An antibody Fv against a WYL domain-containing protein

A lysine, its long side chain tipped with a positive charge, sits beside an isoleucine on one strand of the target, a WYL domain-containing protein from Mesobacillus maritimus. This stretch and its neighbouring strands and loops formed the site for an antibody Fv. All structures and binding effects described here were computed, and none was measured.

Target sequence: MQNILVRAIEQQQLVQIIYLDANQKITQRIVRPYEINEKHLKGFCFLRKQVRLFKLDDILAVSPLRQTNKRLG

Starting Fv: VH: EVQLVESGGGLVQPDGSLRLSCAVSGYIISSFTLQNWIRQTPGKGLEWVASVFGKTHTQYNPSVKGRITISRDGSKNTFYLQMNSLRAEDTAVYYCAKTSFHVYLTLLDVWGQGTLVTVSS VL: DIQLTQSPSSLSASVGDRVTITCRASKSLSDEGLNQLNWYQQKPGRAPKLLIYAASTLQSGVPSRFSGSGSGTHFTLTISSLQPEDFATYYCQQDVTTPPTFGQGTKVEIK

Computed backbone of the complex, before any changes:
Amino acid sequence: MQNILVRAIEQQQLVQIIYLDANQKITQRIVRPYEINEKHLKGFCFLRKQVRLFKLDDILAVSPLRQTNKRLG
Amino acid sequence: EVQLVESGGGLVQPDGSLRLSCAVSGYIISSFTLQNWIRQTPGKGLEWVASVFGKTHTQYNPSVKGRITISRDGSKNTFYLQMNSLRAEDTAVYYCAKTSFHVYLTLLDVWGQGTLVTVSS
Amino acid sequence: DIQLTQSPSSLSASVGDRVTITCRASKSLSDEGLNQLNWYQQKPGRAPKLLIYAASTLQSGVPSRFSGSGSGTHFTLTISSLQPEDFATYYCQQDVTTPPTFGQGTKVEIK
Repeated sequence: MQNILVRAIEQQQLVQIIYLDANQKITQRIVRPYEINEKHLKGFCFLRKQVRLFKLDDILAVSPLRQTNKRLG
Repeated sequence: EVQLVESGGGLVQPDGSLRLSCAVSGYIISSFTLQNWIRQTPGKGLEWVASVFGKTHTQYNPSVKGRITISRDGSKNTFYLQMNSLRAEDTAVYYCAKTSFHVYLTLLDVWGQGTLVTVSS
Repeated sequence: DIQLTQSPSSLSASVGDRVTITCRASKSLSDEGLNQLNWYQQKPGRAPKLLIYAASTLQSGVPSRFSGSGSGTHFTLTISSLQPEDFATYYCQQDVTTPPTFGQGTKVEIK
């Protein structure tokens, strides 16, 4: 998990995380990761449209978001 | 086509044990999948029982905690509900269901046909 | 746990009627600007089928005569012109907190 996040930060790659929230709900988030330490991931959360700290212990899974053609038109 | 098929239901005596299976086709059970068991009785209606995410993250309804275990076998593309110390109130139709993730939404979008568990008195 | 109460518990209606079912939650289902309320249809002898999620978004393949609305603690499911195949029981379900919980159901019978 941390290797995927470190690589995503270095490559400026979006990630999909499965995150256990404060309500014990398992949720999907799309995040632009900025920084990681021993306990937290700091990144832009597309659901909240703001920078957030995610507890690493509450990240249940992470995968790189596959690059797709974003242009519509 | 995604399909979930339950098996293993039947008649069981109080304090007995039973293992339900949910065979999955149309997707592969993986570290990014969330599998669920929901049961239904005429008295209590629909009740979530348990979920497993990935290999080891499990959640249980407090009403069944300590008596019921959810697990999965990725090599068989199957997940299970082990039920122990069964009681009359566990009599229900048991459905397995797949979660579809939308951002912040956790949707039970495909269900199996159900398998009946009857705990005799 | 969040309790969901549906009204009515049952109803009879004719083909072509407009049907409205309500779901009342014991706590607000609004979180992060999303109303975390889903609707399911269950026909006799069958599993529940997801109709509507996030209060008002139709699941793929669901006829447009179904619509959902509401926010906070009050939600409605509307069938604009009841069809014979709409004979079923309808359930609301909250997706805000674990455990997810369901309403007691509303049985719709074709008169």

Binder residues are marked HC (heavy chain) or LC (light chain), and unmarked residues belong to the target. Numbering is sequential along each chain and follows no antibody scheme. Each step was made on, and compared with, the current lead, initially the starting Fv.

The first step combined HC F32M, F101I, V103A and T106S. HC Phe32 in CDR-H1 lay against Ala61, Val62 and Ser63. In CDR-H3, HC Phe101 covered Ile18, Ile26 and Gln28, HC Val103 touched Leu47, and HC Thr106 hydrogen-bonded to the Ile26 backbone. The set was predicted to be tolerated, leaving the lead unchanged. HC Met32 met Ile18 and Ala61, HC Ser106 kept the hydrogen bond, and HC Ala103 gained a backbone bond with Gln28, so gains may have offset losses.

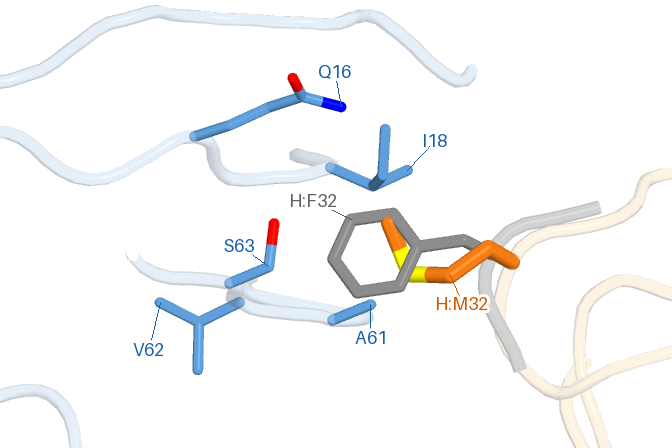
HC F32M beside Ile18, Ala61, Val62 and Ser63, with the old side chain gray, the new one orange and target residues blue. The close-ups each come from a single predicted structure, whose polar contacts are dashed; the text follows the consensus of the predictions, so the two can differ.

Step 2 made HC H57F, Y104P and T106L with LC Q36M. HC His57 in CDR-H2 touched Leu60, and HC Thr106 bonded to Ile26. HC Tyr104 hydrogen-bonded to Asp21 and, through its backbone, to Lys25 and Gln28, while LC Gln36 in CDR-L1 bonded to Lys25. The modelled interface deteriorated. HC Phe57 reached Leu20 and Ile26, but all those hydrogen bonds vanished. Proline lacks an amide hydrogen and the other new side chains are nonpolar, which probably explains the loss.

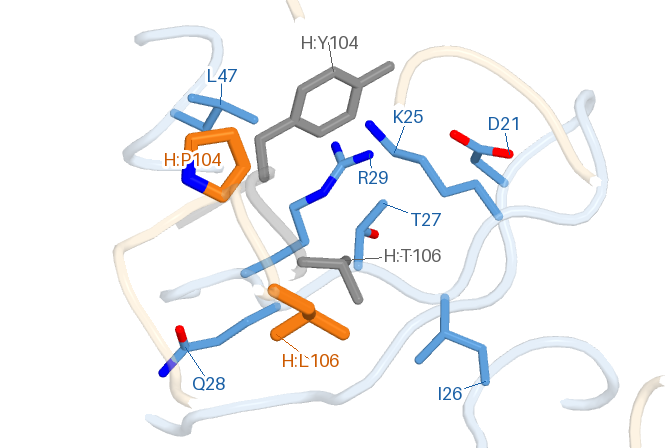
HC Y104P and T106L near Asp21, Lys25, Ile26, Gln28 and Leu47.

Step 3 tried HC F101Y, on the ring covering Ile18 and Ile26; HC L105N, where there was no steady contact; and LC Q36M, at the partner of Lys25. This was predicted to be damaging. HC Tyr101 lost Ile18 and LC Met36 only grazed Lys25, either of which might have contributed.

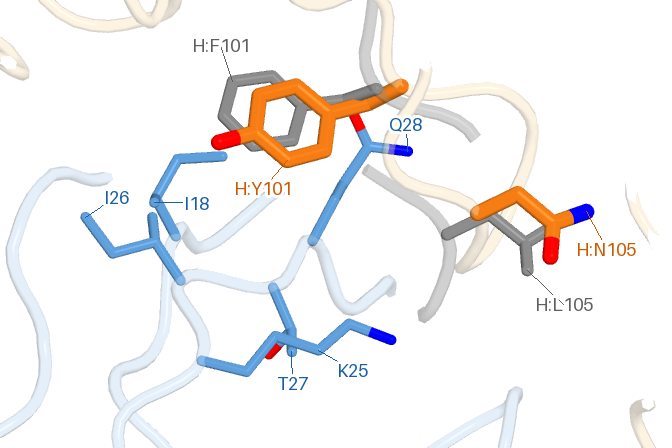
HC F101Y and L105N with Ile18, Lys25, Ile26, Thr27 and Gln28.

In step 4, HC F101L and V103G altered the residues over Ile18 and Leu47, and LC T97R replaced a CDR-L3 threonine bonded to the Asn23 backbone. The modelled interface improved, and all three entered the current lead. HC Leu101 retained Ile18 and Ile26, LC Arg97 rested against Asn23, and HC Gly103 hydrogen-bonded to Gln28 through its backbone. Shedding a side chain plausibly let the loop settle against the strand, though no mutation was tested alone.

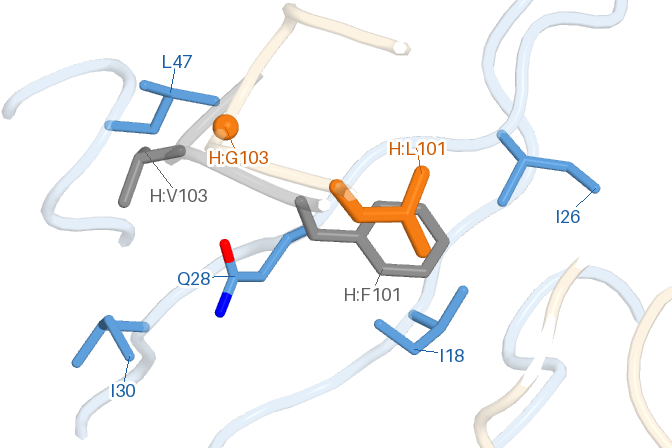
HC F101L and V103G with Ile18, Ile26, Gln28 and Leu47.

Step 5 paired HC H57F, at a histidine now touching Leu20 and Leu60, with LC D31F, at an aspartate that brushed Asn23. The pair was predicted to be advantageous and was carried forward. HC Phe57 added Ile26, whereas LC Phe31 remained marginal. A nonpolar ring probably suited this aliphatic patch better than histidine, a benefit that other mutations may have masked in step 2.

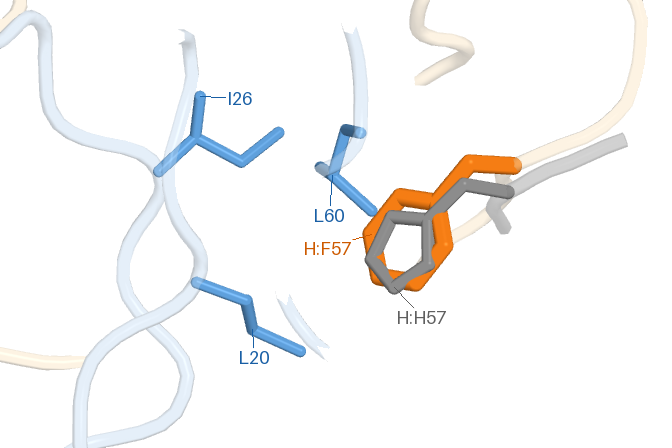
HC H57F among Leu20, Ile26 and Leu60.

Step 6 combined HC F53V and G103A with LC D95E. HC Phe53 in CDR-H2 spanned Ile18, Ile26, Leu60 and Ala61, HC Gly103 bonded to Gln28, and LC Asp95 formed a salt bridge with Lys25. The modelled interface held steady, and the lead stayed. HC Val53 kept only Ile26, but HC Ala103 added Leu47 and LC Glu95 preserved the bridge. The large ring was apparently dispensable in this setting.

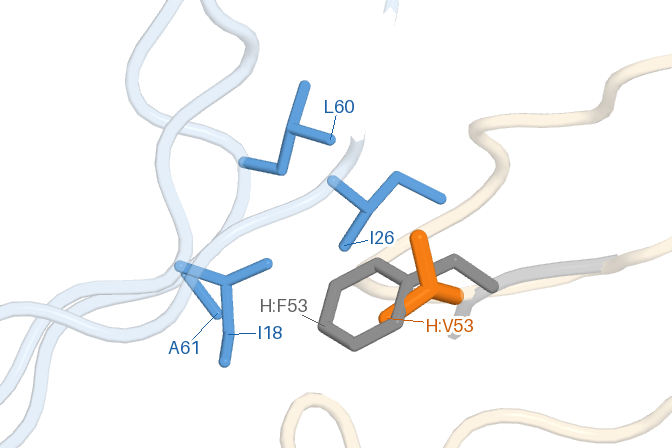
HC F53V facing Ile18, Ile26, Leu60 and Ala61.

HC F53L and G103L, in step 7, changed that same ring and the glycine bonded to Gln28. The predicted effect was damaging. HC Leu53 held Ile18 and Leu60 only, and HC Leu103 kept part of the bonding to Gln28 without gaining any packing. Bulk so close to the strand may have been unwelcome.

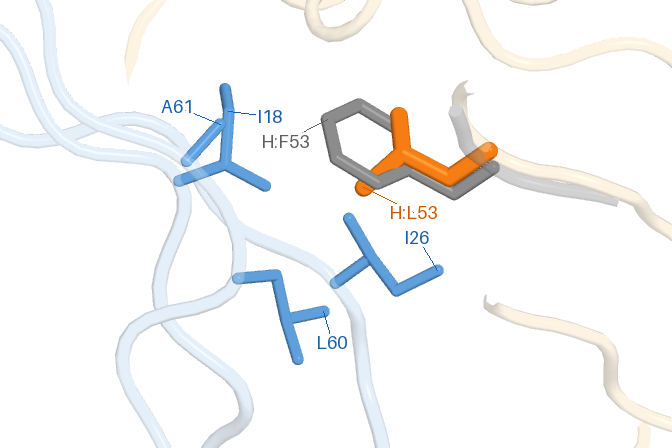
HC F53L with Ile18, Ile26, Leu60 and Ala61.

Step 8 introduced HC Y104F and L105W with LC E32Y and R97M. HC Tyr104 touched Leu47 and bonded to Lys25 through its backbone, HC Leu105 had no steady partner, LC Glu32 paired with Arg48, and LC Arg97 skimmed Asn23. These were predicted to be tolerated but were not kept. HC Phe104 retained the backbone bond and LC Tyr32 hydrogen-bonded to Arg48, perhaps compensating for the lost salt bridge.

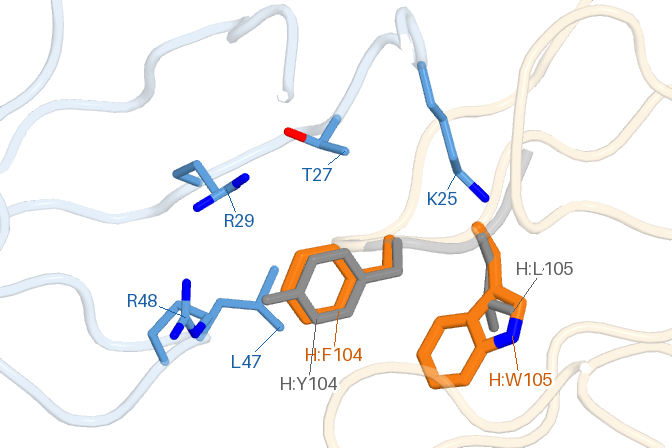
HC Y104F and L105W near Lys25, Thr27, Leu47 and Arg48.

Step 9 applied HC F32K to the ring over Ile18 and Ala61 to Ser63, HC G103P to the partner of Gln28, and LC D95G to the acid facing Lys25. The modelled interface deteriorated sharply. HC Lys32 hardly reached the target, HC Pro103 lost the backbone bonds, and the salt bridge disappeared. Hydrophobic, hydrogen-bonding and ionic contacts went together, so the blame cannot be apportioned.

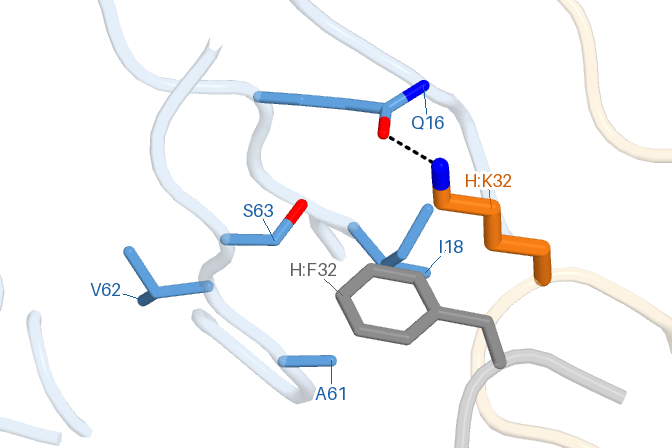
HC F32K near Gln16, Ile18, Ala61, Val62 and Ser63.

Step 10 brought HC L105I, at a position without steady contact, and LC D95E, at the salt bridge to Lys25. Both together were predicted to be tolerated, with no change of lead. HC Ile105 stayed clear and LC Glu95 kept the bridge, suggesting that either acid could reach the flexible lysine.

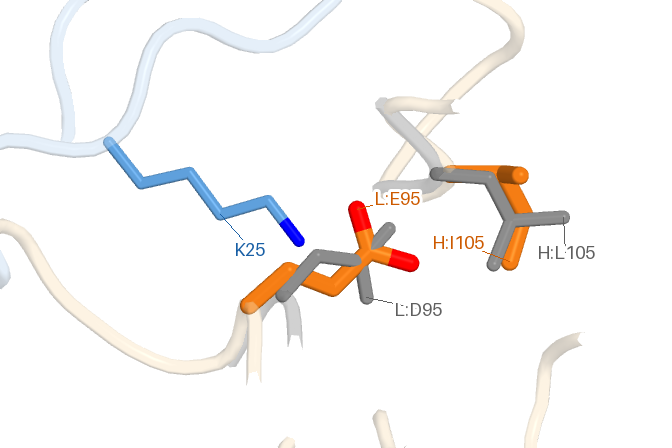
LC D95E and HC L105I around Lys25.

In step 11, HC L34D, L101V and L105Q replaced three leucines, the first touching Ile26, the second Ile18 and Ile26, and the third nothing consistently. The combination was predicted to be severely damaging. No reliable binding mode emerged, so new contacts could not be read. A carboxylate beside the nonpolar Ile26 is one plausible cause.

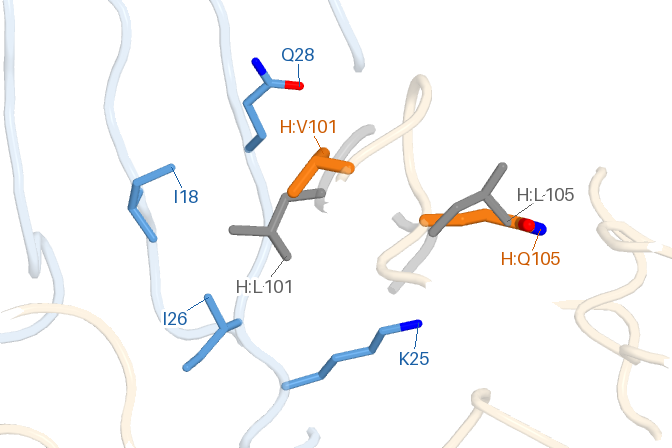
HC L101V and L105Q, laid onto the earlier design's pose, with Ile18, Lys25, Ile26 and Gln28.

Step 12 joined HC F53M, at the ring spanning Ile18 to Ala61, with HC G103A opposite Gln28. The modelled interface deteriorated. HC Met53 lost Ala61, and HC Ala103 gained Leu47 but bonded less fully to Gln28. Since step 6 had accommodated both this alanine and a smaller residue at HC 53, the contacts offer no clear explanation.

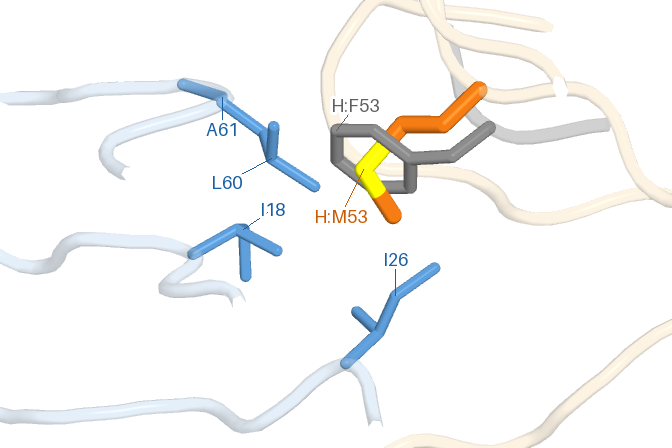
HC F53M against Ile18, Ile26, Leu60 and Ala61.

Step 13 made HC F57N, where the ring bridged Leu20, Ile26 and Leu60, and HC Y104F, next to Lys25 and Leu47. The prediction was that this was damaging. HC Asn57 touched only Leu60, while HC Phe104 kept its contacts and added Arg48. Lost hydrophobic cover at HC 57 is the likelier reason, consistent with step 5.

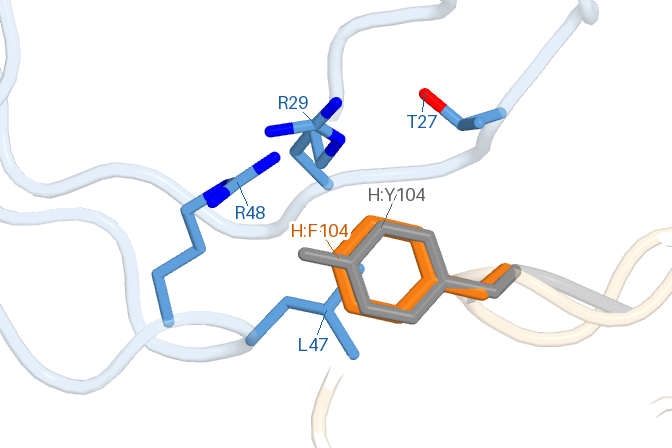
HC Y104F with Thr27, Arg29, Leu47 and Arg48.

HC F53M returned in step 14, again on the ring over Ile18 and Leu60, alongside HC T106D at a threonine now resting on Lys25. Here too the modelled interface deteriorated. HC Met53 missed Ala61, and HC Asp106 formed no salt bridge, so it may have paid a desolvation cost without return.

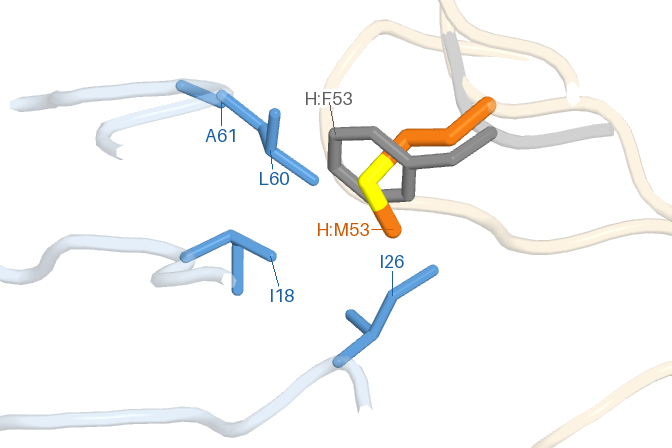
HC F53M beside Ile18, Ile26, Leu60 and Ala61.

Step 15 comprised HC F32G, at the ring covering Ile18 and Ala61 to Ser63; HC T106L, against Lys25; and LC V96W, at a valine skirting Asn23 and Lys25. It was predicted to be heavily damaging, and the complex could not be placed with confidence. As in step 9, removal of the hydrophobic side chain at HC 32 was a suspect, though the added bulk elsewhere could also have mattered.

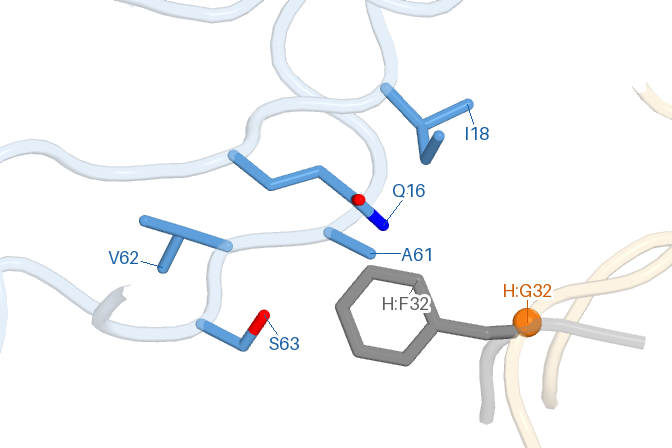
HC F32G, laid onto the earlier design's pose, with Ile18, Ala61, Val62 and Ser63.

Step 16 combined HC F53L and Y104V with LC Q36L and T98N. HC Phe53 covered the patch around Ile18, HC Tyr104 touched Leu47 and bonded to Lys25, LC Gln36 only grazed Lys25, and LC Thr98 bonded to the Gln24 backbone. The modelled interface improved, and all four joined the current lead. HC Leu53 held Ile18 and Leu60, HC Val104 kept the backbone bond, and LC Asn98 made one with Asn23. LC Leu36 and LC Phe31 closed around Lys25, while LC Glu32 gained a salt bridge to Arg29 despite nearing the like-charged Asp21. The smaller valine may have let the light chain approach. HC Leu53 had made the same contacts in step 7, which points to the leucine at HC 103 as the trouble there.

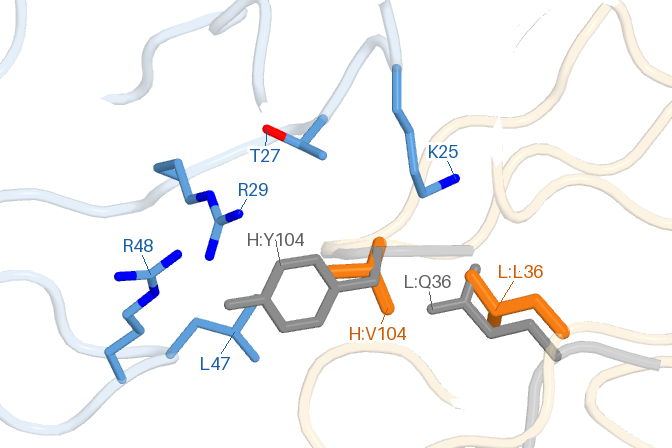
HC Y104V and LC Q36L with Lys25, Thr27, Arg29, Leu47 and Arg48.

Step 17 changed HC S30G and T33S in CDR-H1 and LC Q59H in CDR-L2, none at a steady contact. They were predicted to be tolerated and were not adopted. The replacements also stayed away from the target, which presumably explains the indifference.

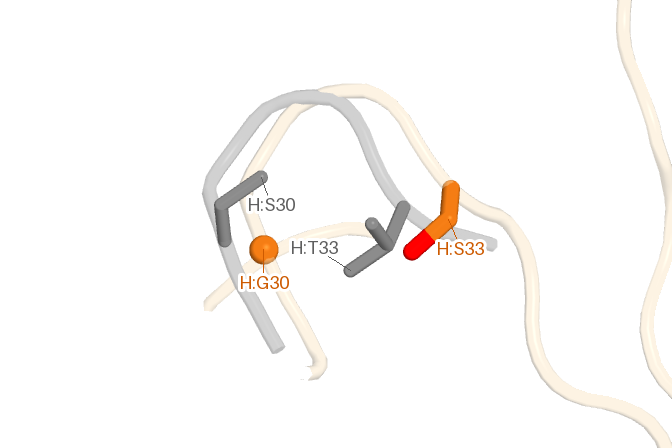
HC S30G and T33S, with no target residue close enough to be drawn.

Step 18 made HC Q59S and T106D with LC F31Y. HC Gln59 bonded to the Gln24 backbone and touched Ile26, HC Thr106 brushed Lys25 and Ile26, and LC Phe31 lay against Asp21 and Lys25. The modelled interface deteriorated. HC Asp106 formed a salt bridge with Lys25 and LC Tyr31 bonded to Asp21, but HC Ser59 lost contact, LC Leu36 left Lys25, and HC Gly103 bonded less fully to Gln28. The new polar pairs apparently did not repay those losses.

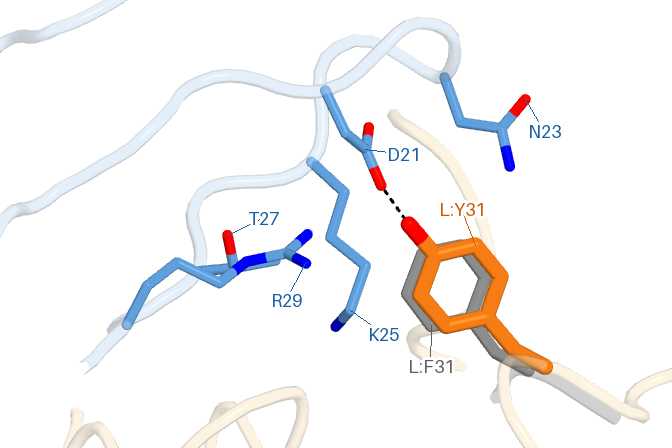
LC F31Y near Asp21, Asn23 and Lys25.

The best design was therefore that of step 16, carrying HC F53L, H57F, F101L, V103G and Y104V and LC D31F, Q36L, T97R and T98N. Its interface was confidently modelled and predicted to be far better than the starting one.

Final Fv: VH: EVQLVESGGGLVQPDGSLRLSCAVSGYIISSFTLQNWIRQTPGKGLEWVASVLGKTFTQYNPSVKGRITISRDGSKNTFYLQMNSLRAEDTAVYYCAKTSLHGVLTLLDVWGQGTLVTVSS VL: DIQLTQSPSSLSASVGDRVTITCRASKSLSFEGLNLLNWYQQKPGRAPKLLIYAASTLQSGVPSRFSGSGSGTHFTLTISSLQPEDFATYYCQQDVRNPPTFGQGTKVEIK

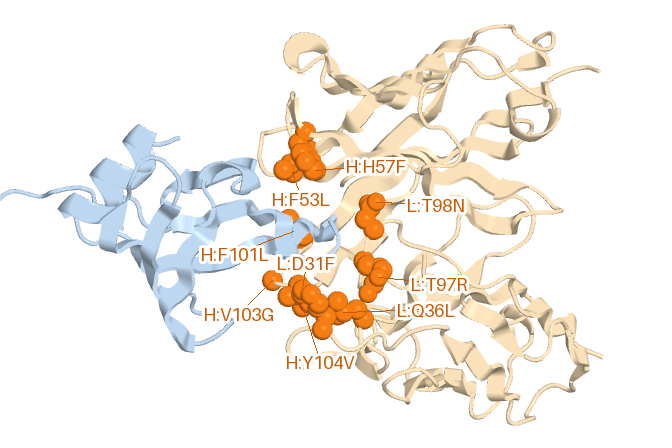
The final complex, with the target pale blue, the binder pale orange and side chains that differ from the start as orange spheres.

For this target, the predictions favored hydrophobic cover of Ile18, Leu20, Ile26, Leu60 and Ala61, supplied by phenylalanine at HC 32 and 57 and leucine at HC 34, 53 and 101. They favored backbone hydrogen bonds to Gln28 from glycine at HC 103, to Lys25 from HC 104 and LC 95, and to Asn23 from LC 98, along with the reach of HC Gln59 to Gln24. In the best model, Lys25 was flanked by nonpolar LC Phe31 and LC Leu36, while an acid at LC 32 met Arg29 and Arg48. Although mutations were always tested in groups, the predictions argued against charged or polar residues over the hydrophobic patch, glycine at HC 32, proline at HC 103 or 104, bulk at HC 103, and aspartate or leucine at HC 106.